# Side-chain chemistry of a minibinder against a putative pre-16S rRNA nuclease

A protein surface that mixes nonpolar side chains with flexible, charged ones poses a chemical problem: a binder has to cover the first kind without stripping water from charges it cannot pair. The site considered here, on a bacterial putative pre-16S rRNA nuclease, presented such a mixture across helices, strands and a loop. The binder was an 86-residue miniprotein. All structures and binding outcomes below were computed, not measured.

Target sequence: MRIMSLDYGDKRIGVAVSDEQGSIAGPLTVIQRESMKKDLQRINELVETYGVARLVVGLPLNMDGSRGETAAKVEKFVNRLKGRVKVPVVYWDERLTSKIAANTLREANARKTRETGTLDKMAAVIILQSYLDQHD

Starting binder sequence: HPHHAGVKLDPEMSESELFYELLKHFLQFYDIKSFEELEKGSDEFLRDIVKNNPEAFKDIKNEDDFEDLKFEFIVFYLLQPDRIPR

Modelled complex:
């Protein structure tokens, strides 16, 4: 079963998708955000095109487990997304993310000045692979 | 590694399918034991693959684009089960 993940951001949404077995996460695309309606439509098109059975959305909680402003934005987005897509939508607690890959992304982010969407896309891959590894 | 020239990639693949194929072929040619070997091997492998598959990599126009590709591939490799450098 193919699983897709989203890394929701202010400017961009990173998108990753698994193989048919739900074992290996890979990058898919970056959505340049336009409007809530258009963003949700684009995600639904991806879900249908790739035969996605489940959506995983990263939830950036504070380290103590409390909800910050970013987590609230994600939750608002997901509430609308659940009304748009025909597949289950679940959260992934980003505090449980792979430390090796998270450290690699953080070091690269400190050096990069470009806004290419690469970091957003690979954040989605990290979310998805961490989810798959826990539900293996 | 000169034998990368036999790798043919479908330019209509999704990026996820592309990285899966890249990893599959990379593991045929490289037995990585350290991060230094991963970085060097990825650089060598990806430069050859891009050169030999221009239609699949039309968006790689400069060194910055290539460095993004290499970074994405290295992160992808590190996330795979049993792919921890020792």
């Amino acid at each position: 079963m193919r699983i897709m993940s989203l890394d929701y951001g202010d400017k961009r949404i990173g998108v990753a998708v698994s193989d048919e077995q739900g074992s290996i996460a890979g990058p898919l695309t970056v959505i340049q955000r336009e409007s809530m309606k258009k963003d949700l439509q684009r995600i639904n098109e991806l879900v249908e095109t790739y035969g996605v059975a489940r959506l995983v959305v990263g939830l950036p909680l504070n380290m103590d487990g409390s909800r910050g402003e970013t987590a609230a934005k994600v939750e608002k987005f997901v509430n609308r997304l659940k009304g748009r897509v025909k597949v289950p939508v679940v959260y992934w607690d980003e505090r449980l993310t792979s430390k090796i890959a998270a450290n690699t992304l953080r070091e690269a982010n400190a050096r990069k000045t470009r806004e290419t969407g690469t970091l957003d896309k690979m954040a989605a891959v990290i979310i998805l692979q961490s989810y798959l590894d826990q539900h293996d | 590694h000169p034998h990368h020239a036999g790798v043919k990639l479908d330019p209509e693949m999704s990026e996820s399918e592309l990285f899966y194929e890249l990893l599959k072929h990379f593991l045929q040619f490289y037995d990585i034991k350290s991060f230094e070997e991963l970085e060097k091997g990825s650089d060598e492998f990806l430069r050859d693959i891009v050169k030999n598959n221009p239609e699949a990599f039309k968006d790689i126009k400069n060194e910055d684009d290539f460095e993004d590709l290499k970074f994405e591939f290295i992160v992808f490799y590190l996330l795979q089960p049993d792919r921890i450098p020792r």

Each design was made from, and compared with, the baseline, meaning the best binder up to that point.

## 1. p.Phe19Tyr

After p.Phe19Tyr, the binder was predicted to hold the target more loosely than the baseline did. Phe19, in binder helix 1, had rested against target Pro27, whereas the variant could not be placed reliably. The added hydroxyl may have been unwelcome at a nonpolar contact, and Phe19 stayed.

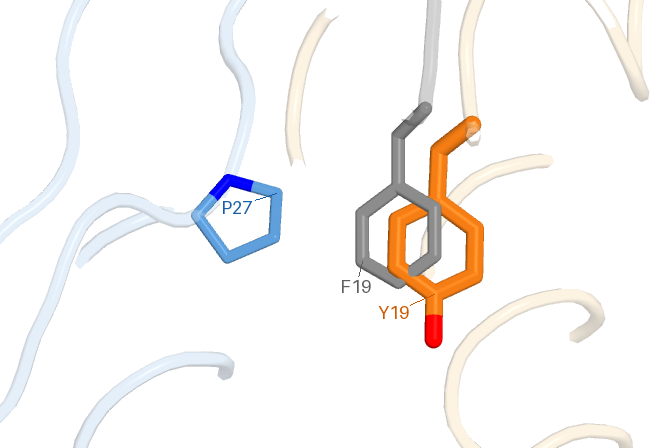
The p.Phe19Tyr site with target Pro27, showing the old side chain in gray, the new one in orange and the target in blue. These views use one predicted model apiece and draw its polar contacts as dashes; the description keeps to bonds found in a majority of the models.

## 2. p.Asp68Glu

Taken alone, p.Asp68Glu gave a design expected to bind about as tightly as the baseline. Asp68, in binder helix 3, had formed salt bridges with target Lys112 and Arg114. The longer glutamate instead hydrogen-bonded to target Thr116 and Thr118 and lay against Thr116. The exchange of polar partners appeared even, and Asp68 was retained.

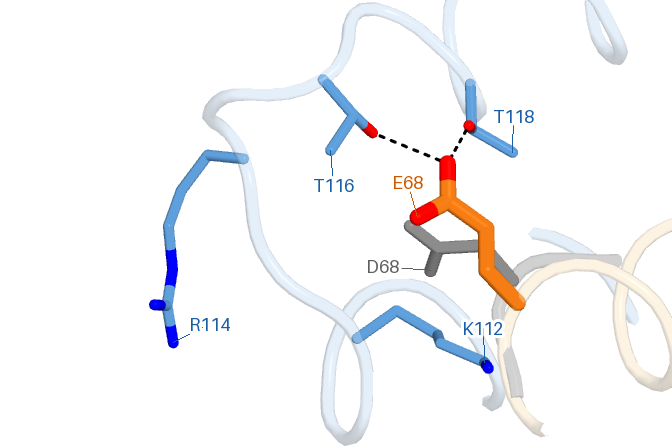
The p.Asp68Glu site with target Lys112, Arg114, Thr116 and Thr118.

## 3. p.Gln80Met

For p.Gln80Met, the modelled interface bound much as before. Gln80, in binder helix 3, had only grazed target Ile24, Ala25 and Gln129. The methionine variant's placement was uncertain, so contacts could not explain the tie. The baseline stood.

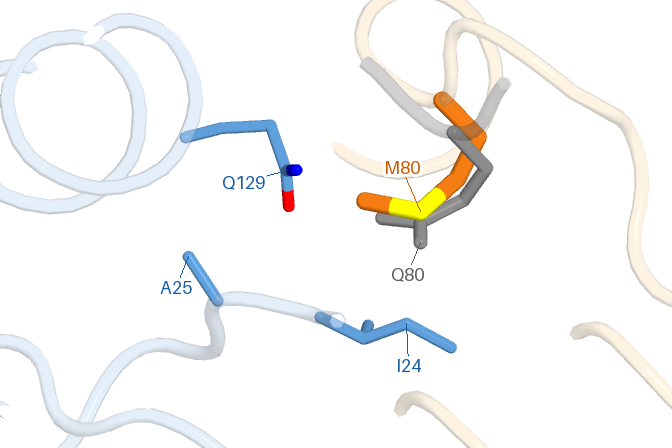
The p.Gln80Met site with target Ile24, Ala25 and Gln129.

## 4. p.Asp65Glu

When p.Asp65Glu was introduced, the predicted complex was essentially no different in strength. Asp65, in binder helix 3, had brushed target Arg114, and glutamate found no lasting partner. Binder Glu72 also lost its hydrogen bond to target Thr118, apparently at little cost. The substitution was not kept.

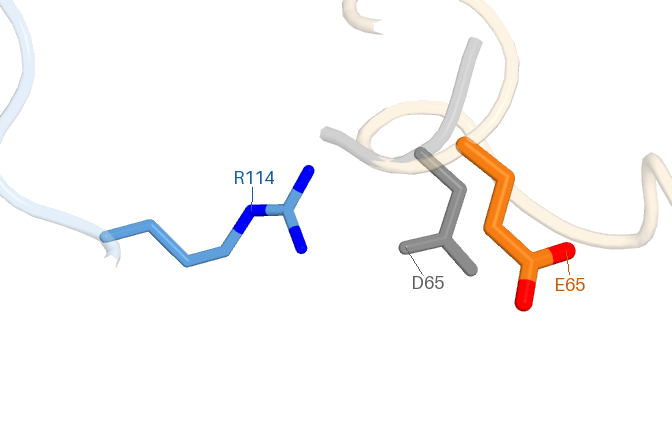
The p.Asp65Glu site with target Arg114.

## 5. p.Tyr20Lys

Variant p.Tyr20Lys behaved as a compromised binder in the prediction. Tyr20, in binder helix 1, had covered Ile24 on a target strand, and no dependable arrangement emerged with lysine. A flexible, charged chain was probably a poor replacement for a ring against isoleucine. Tyr20 remained.

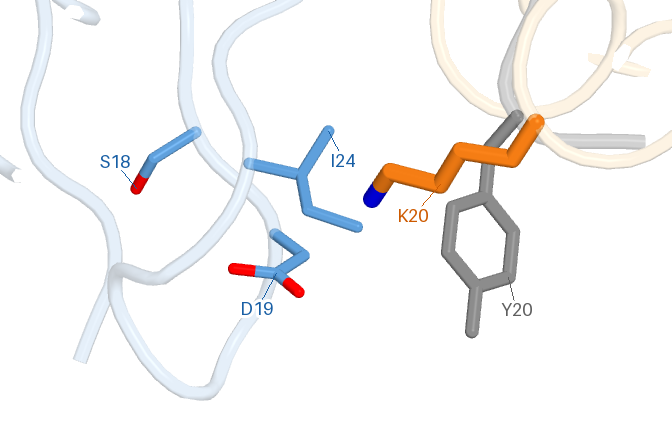
The p.Tyr20Lys site with target Ser18, Asp19 and Ile24.

## 6. p.Asn62Trp

After p.Asn62Trp, the binder's computed hold on the target was looser than the baseline's. Asn62, in a binder loop, had made only glancing contact with target Arg114. The bulky indole may have suited this polar loop badly, but the variant's position was too uncertain to tell, and it was dropped.

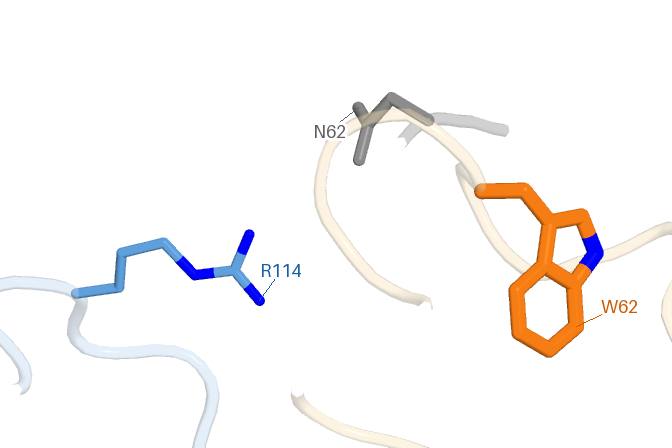
The p.Asn62Trp variant laid onto the earlier design's pose, with target Arg114.

## 7. p.Asp68Thr

On its own, p.Asp68Thr was predicted to make binding less tight. Binder Asp68 had paired with target Lys112 and Arg114, while the threonine variant had no reliable binding geometry. Since glutamate had been tolerated, loss of the negative charge was a plausible cause. The starting binder remained the baseline.

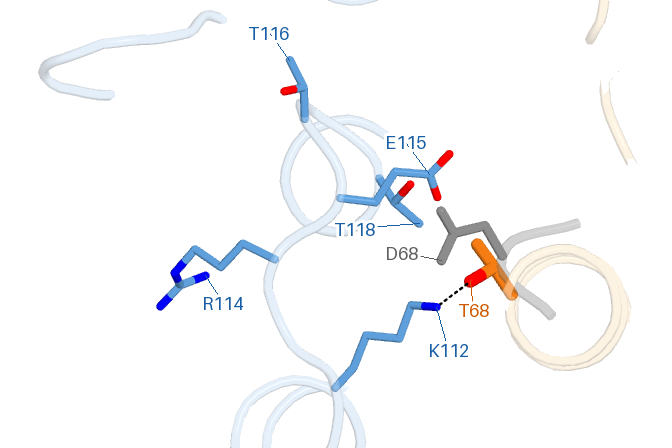
The p.Asp68Thr site with target Lys112, Arg114, Glu115, Thr116 and Thr118.

## 8. p.Ser14Asn and p.Val75Ile

With p.Ser14Asn and p.Val75Ile together, the modelled interface bound far better. In a binder loop, Ser14 had scarcely reached target Tyr50, whereas Asn14 settled against both Leu28 and Tyr50. In helix 3, Ile75 kept valine's contacts with target Met122 and Ile126 and added Thr104. Binder Asp68 also gained a hydrogen bond to target Thr116.

Both slightly larger side chains may have filled spare room, but their contributions could not be separated. Both entered the new baseline.

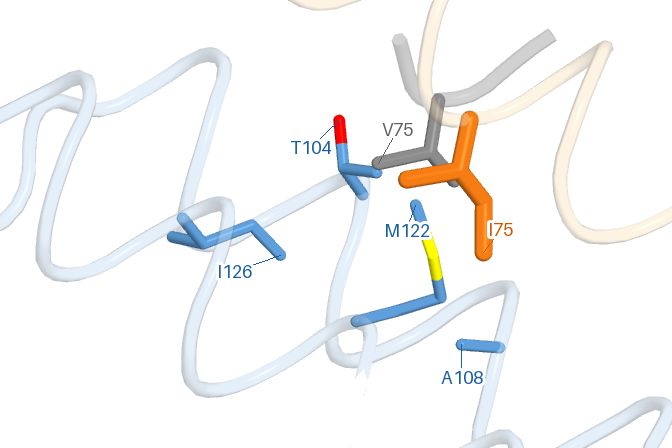
The p.Val75Ile site with target Thr104, Ala108, Met122 and Ile126.

## 9. p.Asp68Arg and p.Phe71Leu

When p.Asp68Arg and p.Phe71Leu were introduced, the predicted complex was weaker. Binder Arg68 gave up the salt bridge to target Arg114 and the hydrogen bond to Thr116, merely skimming nearby threonines. In the same helix, Phe71 had contacted target Ala108, Thr118 and Leu119, of which leucine kept only Ala108.

New contacts from binder Ile75 to target Leu105 and binder Arg83 to target Ile24 did not compensate. Charge reversal beside a basic loop, loss of the ring, or both could have been responsible. Neither substitution was kept.

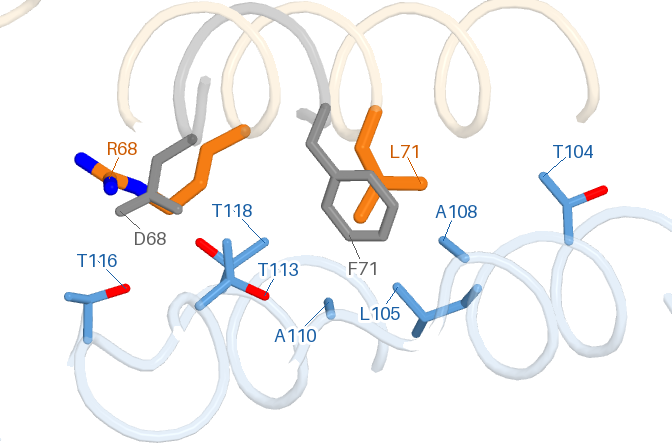
The p.Asp68Arg and p.Phe71Leu sites with target residues including Ala108, Thr113, Thr116 and Thr118.

## 10. p.Gln80Phe

Variant p.Gln80Phe was modelled as a poorer binder than the baseline. Where glutamine had touched the target lightly, the ring pressed against target Val125 and Gln129, and binder Arg83 gained a salt bridge with target Asp133. However, binder Phe76 lost target Gly26, and binder Leu79 lost target Val125. The ring seemed to gain its contacts at its neighbours' expense, and Gln80 stayed.

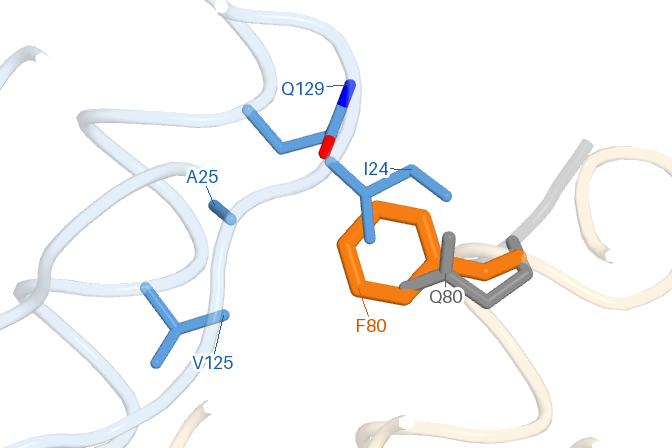
The p.Gln80Phe site with target Ile24, Ala25, Val125 and Gln129.

## 11. p.Glu72Lys

After p.Glu72Lys, the binder was expected to hold the target far more loosely. Glu72, in binder helix 3, had lain against target Thr118 and Met122, hydrogen-bonded to Thr118 and formed a salt bridge with Lys121. The variant yielded no trustworthy pose, though repulsion between the new lysine and target Lys121 was a reasonable inference. The baseline was unchanged.

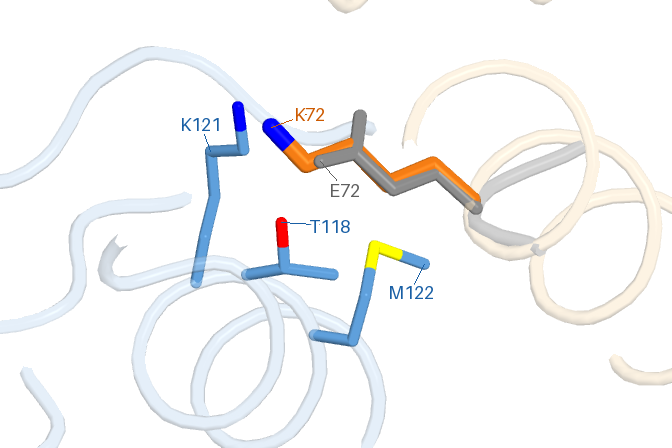
The p.Glu72Lys variant laid onto the earlier design's pose, with target Thr118, Lys121 and Met122.

## 12. p.Glu72Met

Taken alone, p.Glu72Met gave a design predicted to bind more tightly than the baseline. Methionine gave up the salt bridge and hydrogen bond but stayed against target Thr118 and Met122. Binder Asp68, Phe71 and Ile75 gained packing with target Thr118, Met122 and Leu105, respectively.

This position evidently did not need an acid. A neutral chain may have supplied the packing without the cost of partly burying either charge. Met72 was carried forward.

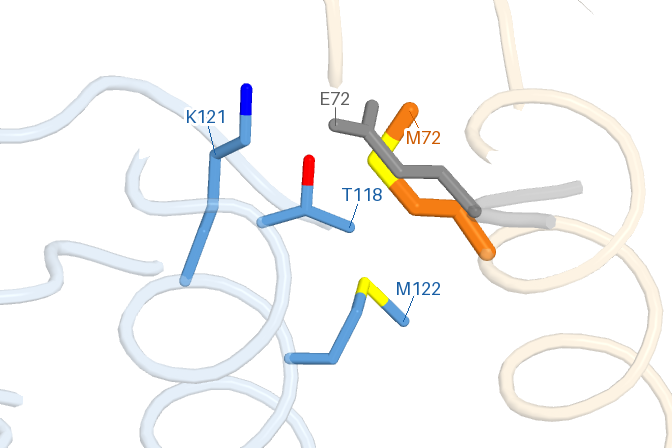
The p.Glu72Met site with target Thr118, Lys121 and Met122.

## 13. p.Asp68Glu

For p.Asp68Glu on the updated baseline, the computed interface bound about equally well. Glutamate kept the salt bridge to target Arg114 and hydrogen-bonded to Thr116 and Thr118. Meanwhile, binder Asp64 lost its own bridge to that arginine, and binder Phe71 lost target Met122. Gains and losses apparently cancelled, and Asp68 stayed.

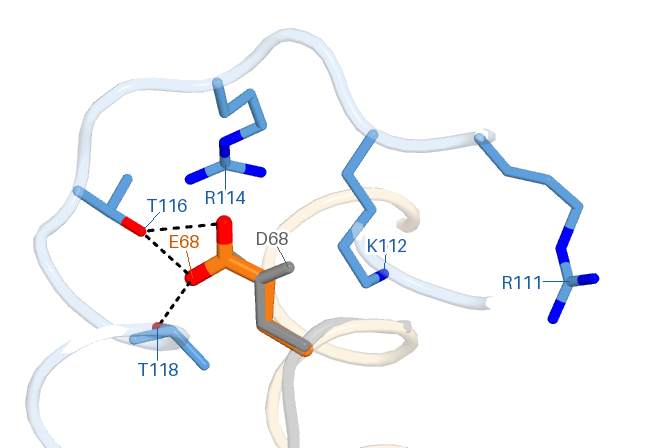
The p.Asp68Glu site with target Arg111, Lys112, Arg114, Thr116 and Thr118.

## 14. p.Phe19Ser

When p.Phe19Ser was introduced, the modelled complex was far weaker. Serine hardly reached target Pro27, which phenylalanine had covered, and binder Ile75 lost contact with target Leu105. Aromatic faces pack well against proline rings, and a small polar side chain probably could not replace that surface. Phe19 was retained.

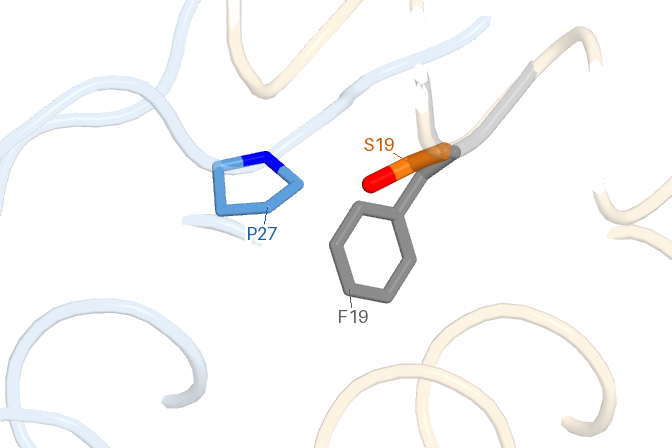
The p.Phe19Ser site with target Pro27.

## 15. p.Phe76Tyr

Variant p.Phe76Tyr behaved as an improved binder in the prediction. Phe76, in binder helix 3, had sat against target Ile24 and Gly26, whereas tyrosine made only light contact with Ile24 through Pro27 and with Met122. Binder Met72 gained target Leu119 and Lys121, while binder Phe71 lost target Leu105, Thr118 and Leu119. These mixed shifts did not clearly explain the gain. Tyr76 joined the baseline.

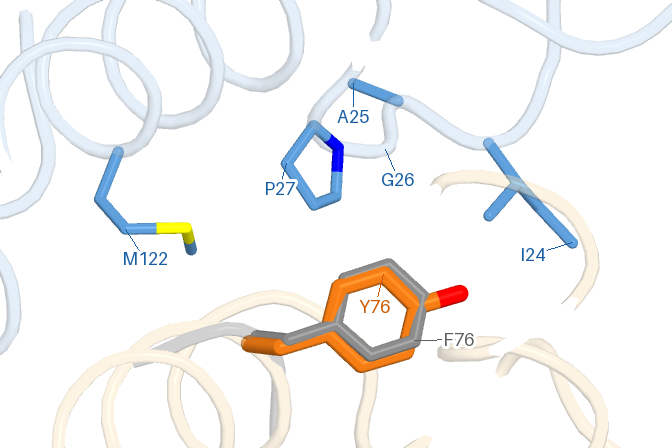
The p.Phe76Tyr site with target Ile24, Ala25, Gly26, Pro27 and Met122.

## 16. p.Arg83Pro

After p.Arg83Pro, the binder was predicted to hold on about as tightly as the baseline did. Arg83, at the end of binder helix 3, had formed a salt bridge with target Asp133. Proline made no persistent contact, and binder Asp64 lost its packing against target Arg114. The bridge may have been worth little, as is common where water competes for the charges. Arg83 stayed.

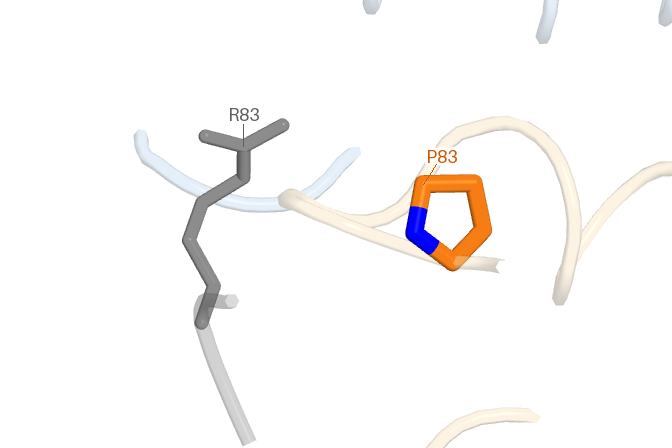
The p.Arg83Pro site with the old binder laid onto the new pose and no target residue near enough to draw.

## 17. p.Phe19Ile and p.Phe71Leu

Taken together, p.Phe19Ile and p.Phe71Leu were expected to make binding far less tight. Binder Ile19 lost target Pro27, and nearby binder Asn14, Glu15 and Ser16 lost packing with target Leu28, Lys121 and Gly26, respectively. Binder Leu71 kept target Ala108 but lost Arg111.

Gains elsewhere, including a hydrogen bond from binder Tyr76 to the backbone of target Ala25, did not make up the difference. Removing the rings may have loosened both helices on the target, though neither substitution could be blamed alone. Both were discarded.

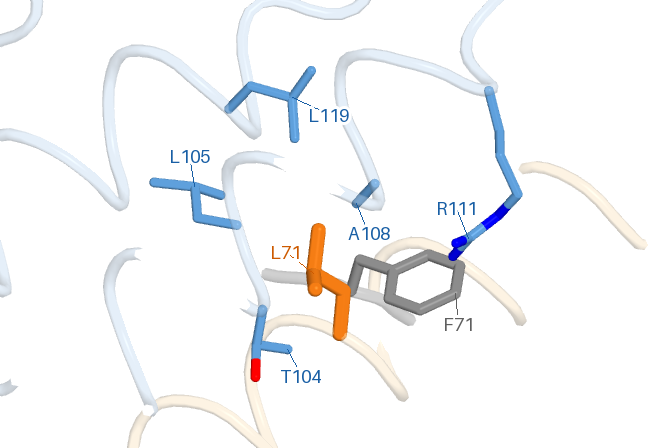
The p.Phe71Leu site with target Thr104, Leu105, Ala108, Arg111 and Leu119.

## 18. p.Pro81Lys

For p.Pro81Lys, the modelled interface bound better. Neither residue at this position in binder helix 3 touched the target consistently. Elsewhere, binder Glu15 gained target Leu28, binder Gln80 gained target Ile24, and binder Asp64 gained a backbone hydrogen bond to target Arg114, while binder Phe71, Met72 and Ile75 each lost some packing.

Proline lacks the backbone hydrogen used in helical hydrogen bonds, so its replacement may have helped indirectly by letting the helix settle. Lys81 was carried forward.

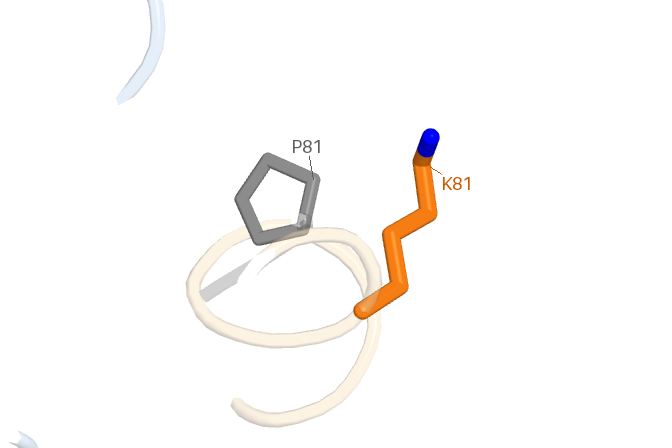
The p.Pro81Lys site, with no target residue near enough to draw.

## 19. p.Asp64Tyr

When p.Asp64Tyr was introduced, the predicted complex was about as tight as before. Asp64, in binder helix 3, had engaged target Arg114 through packing, a salt bridge and a backbone hydrogen bond. Tyrosine kept only the packing, and contact between ring and arginine may have offset the polar losses. Asp64 was retained.

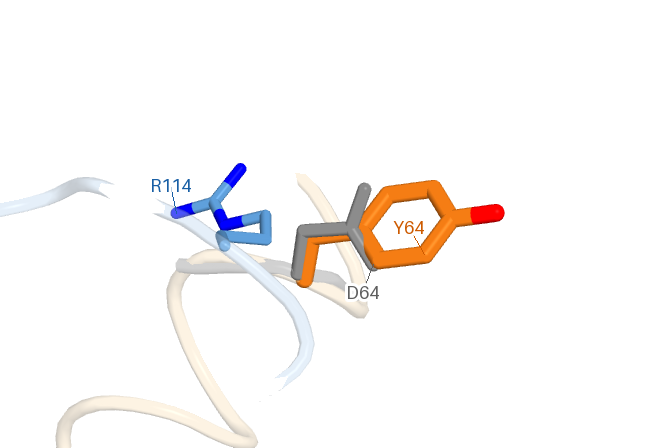
The p.Asp64Tyr site with target Arg114.

## The final design

The best binder overall was design 18, carrying p.Ser14Asn, p.Glu72Met, p.Val75Ile, p.Phe76Tyr and p.Pro81Lys. It was predicted to bind far better than the starting binder, with a confidently modelled interface.

Final binder sequence: HPHHAGVKLDPEMNESELFYELLKHFLQFYDIKSFEELEKGSDEFLRDIVKNNPEAFKDIKNEDDFEDLKFMFIIYYLLQKDRIPR

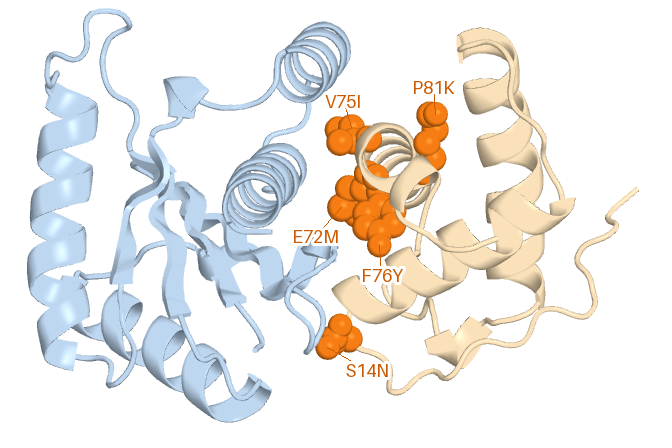
The whole final complex, with the target in pale blue, the binder in pale orange and side chains that differ from the start as orange spheres.

## What the predictions favored

Along the target's strands, the predictions favored aromatic packing from binder helix 1, with Phe19 on target Pro27 and Tyr20 on target Ile24. Even tyrosine was a poorer choice at position 19. Binder Ser16 added backbone hydrogen bonding, and binder Glu15 paired with target Lys121.

Against the target's helices, they favored a nonpolar face on binder helix 3, made of Phe71, Met72, Ile75, Leu78 and Leu79. Ile75 was tested only alongside Asn14. Nearby on the binder, tyrosine was preferred to phenylalanine at 76, and lysine to proline at 81. Beside target Lys112 and Arg114, either aspartate or glutamate served at binder position 68, whereas the salt bridges from positions 64 and 83 appeared dispensable.

The changes to avoid, by these predictions, were replacement of binder Phe19, lysine at 20 or 72, threonine at 68, and bulky rings at 62 or 80. Arginine at 68 and leucine at 71 were also suspect, although each appeared only in paired substitutions.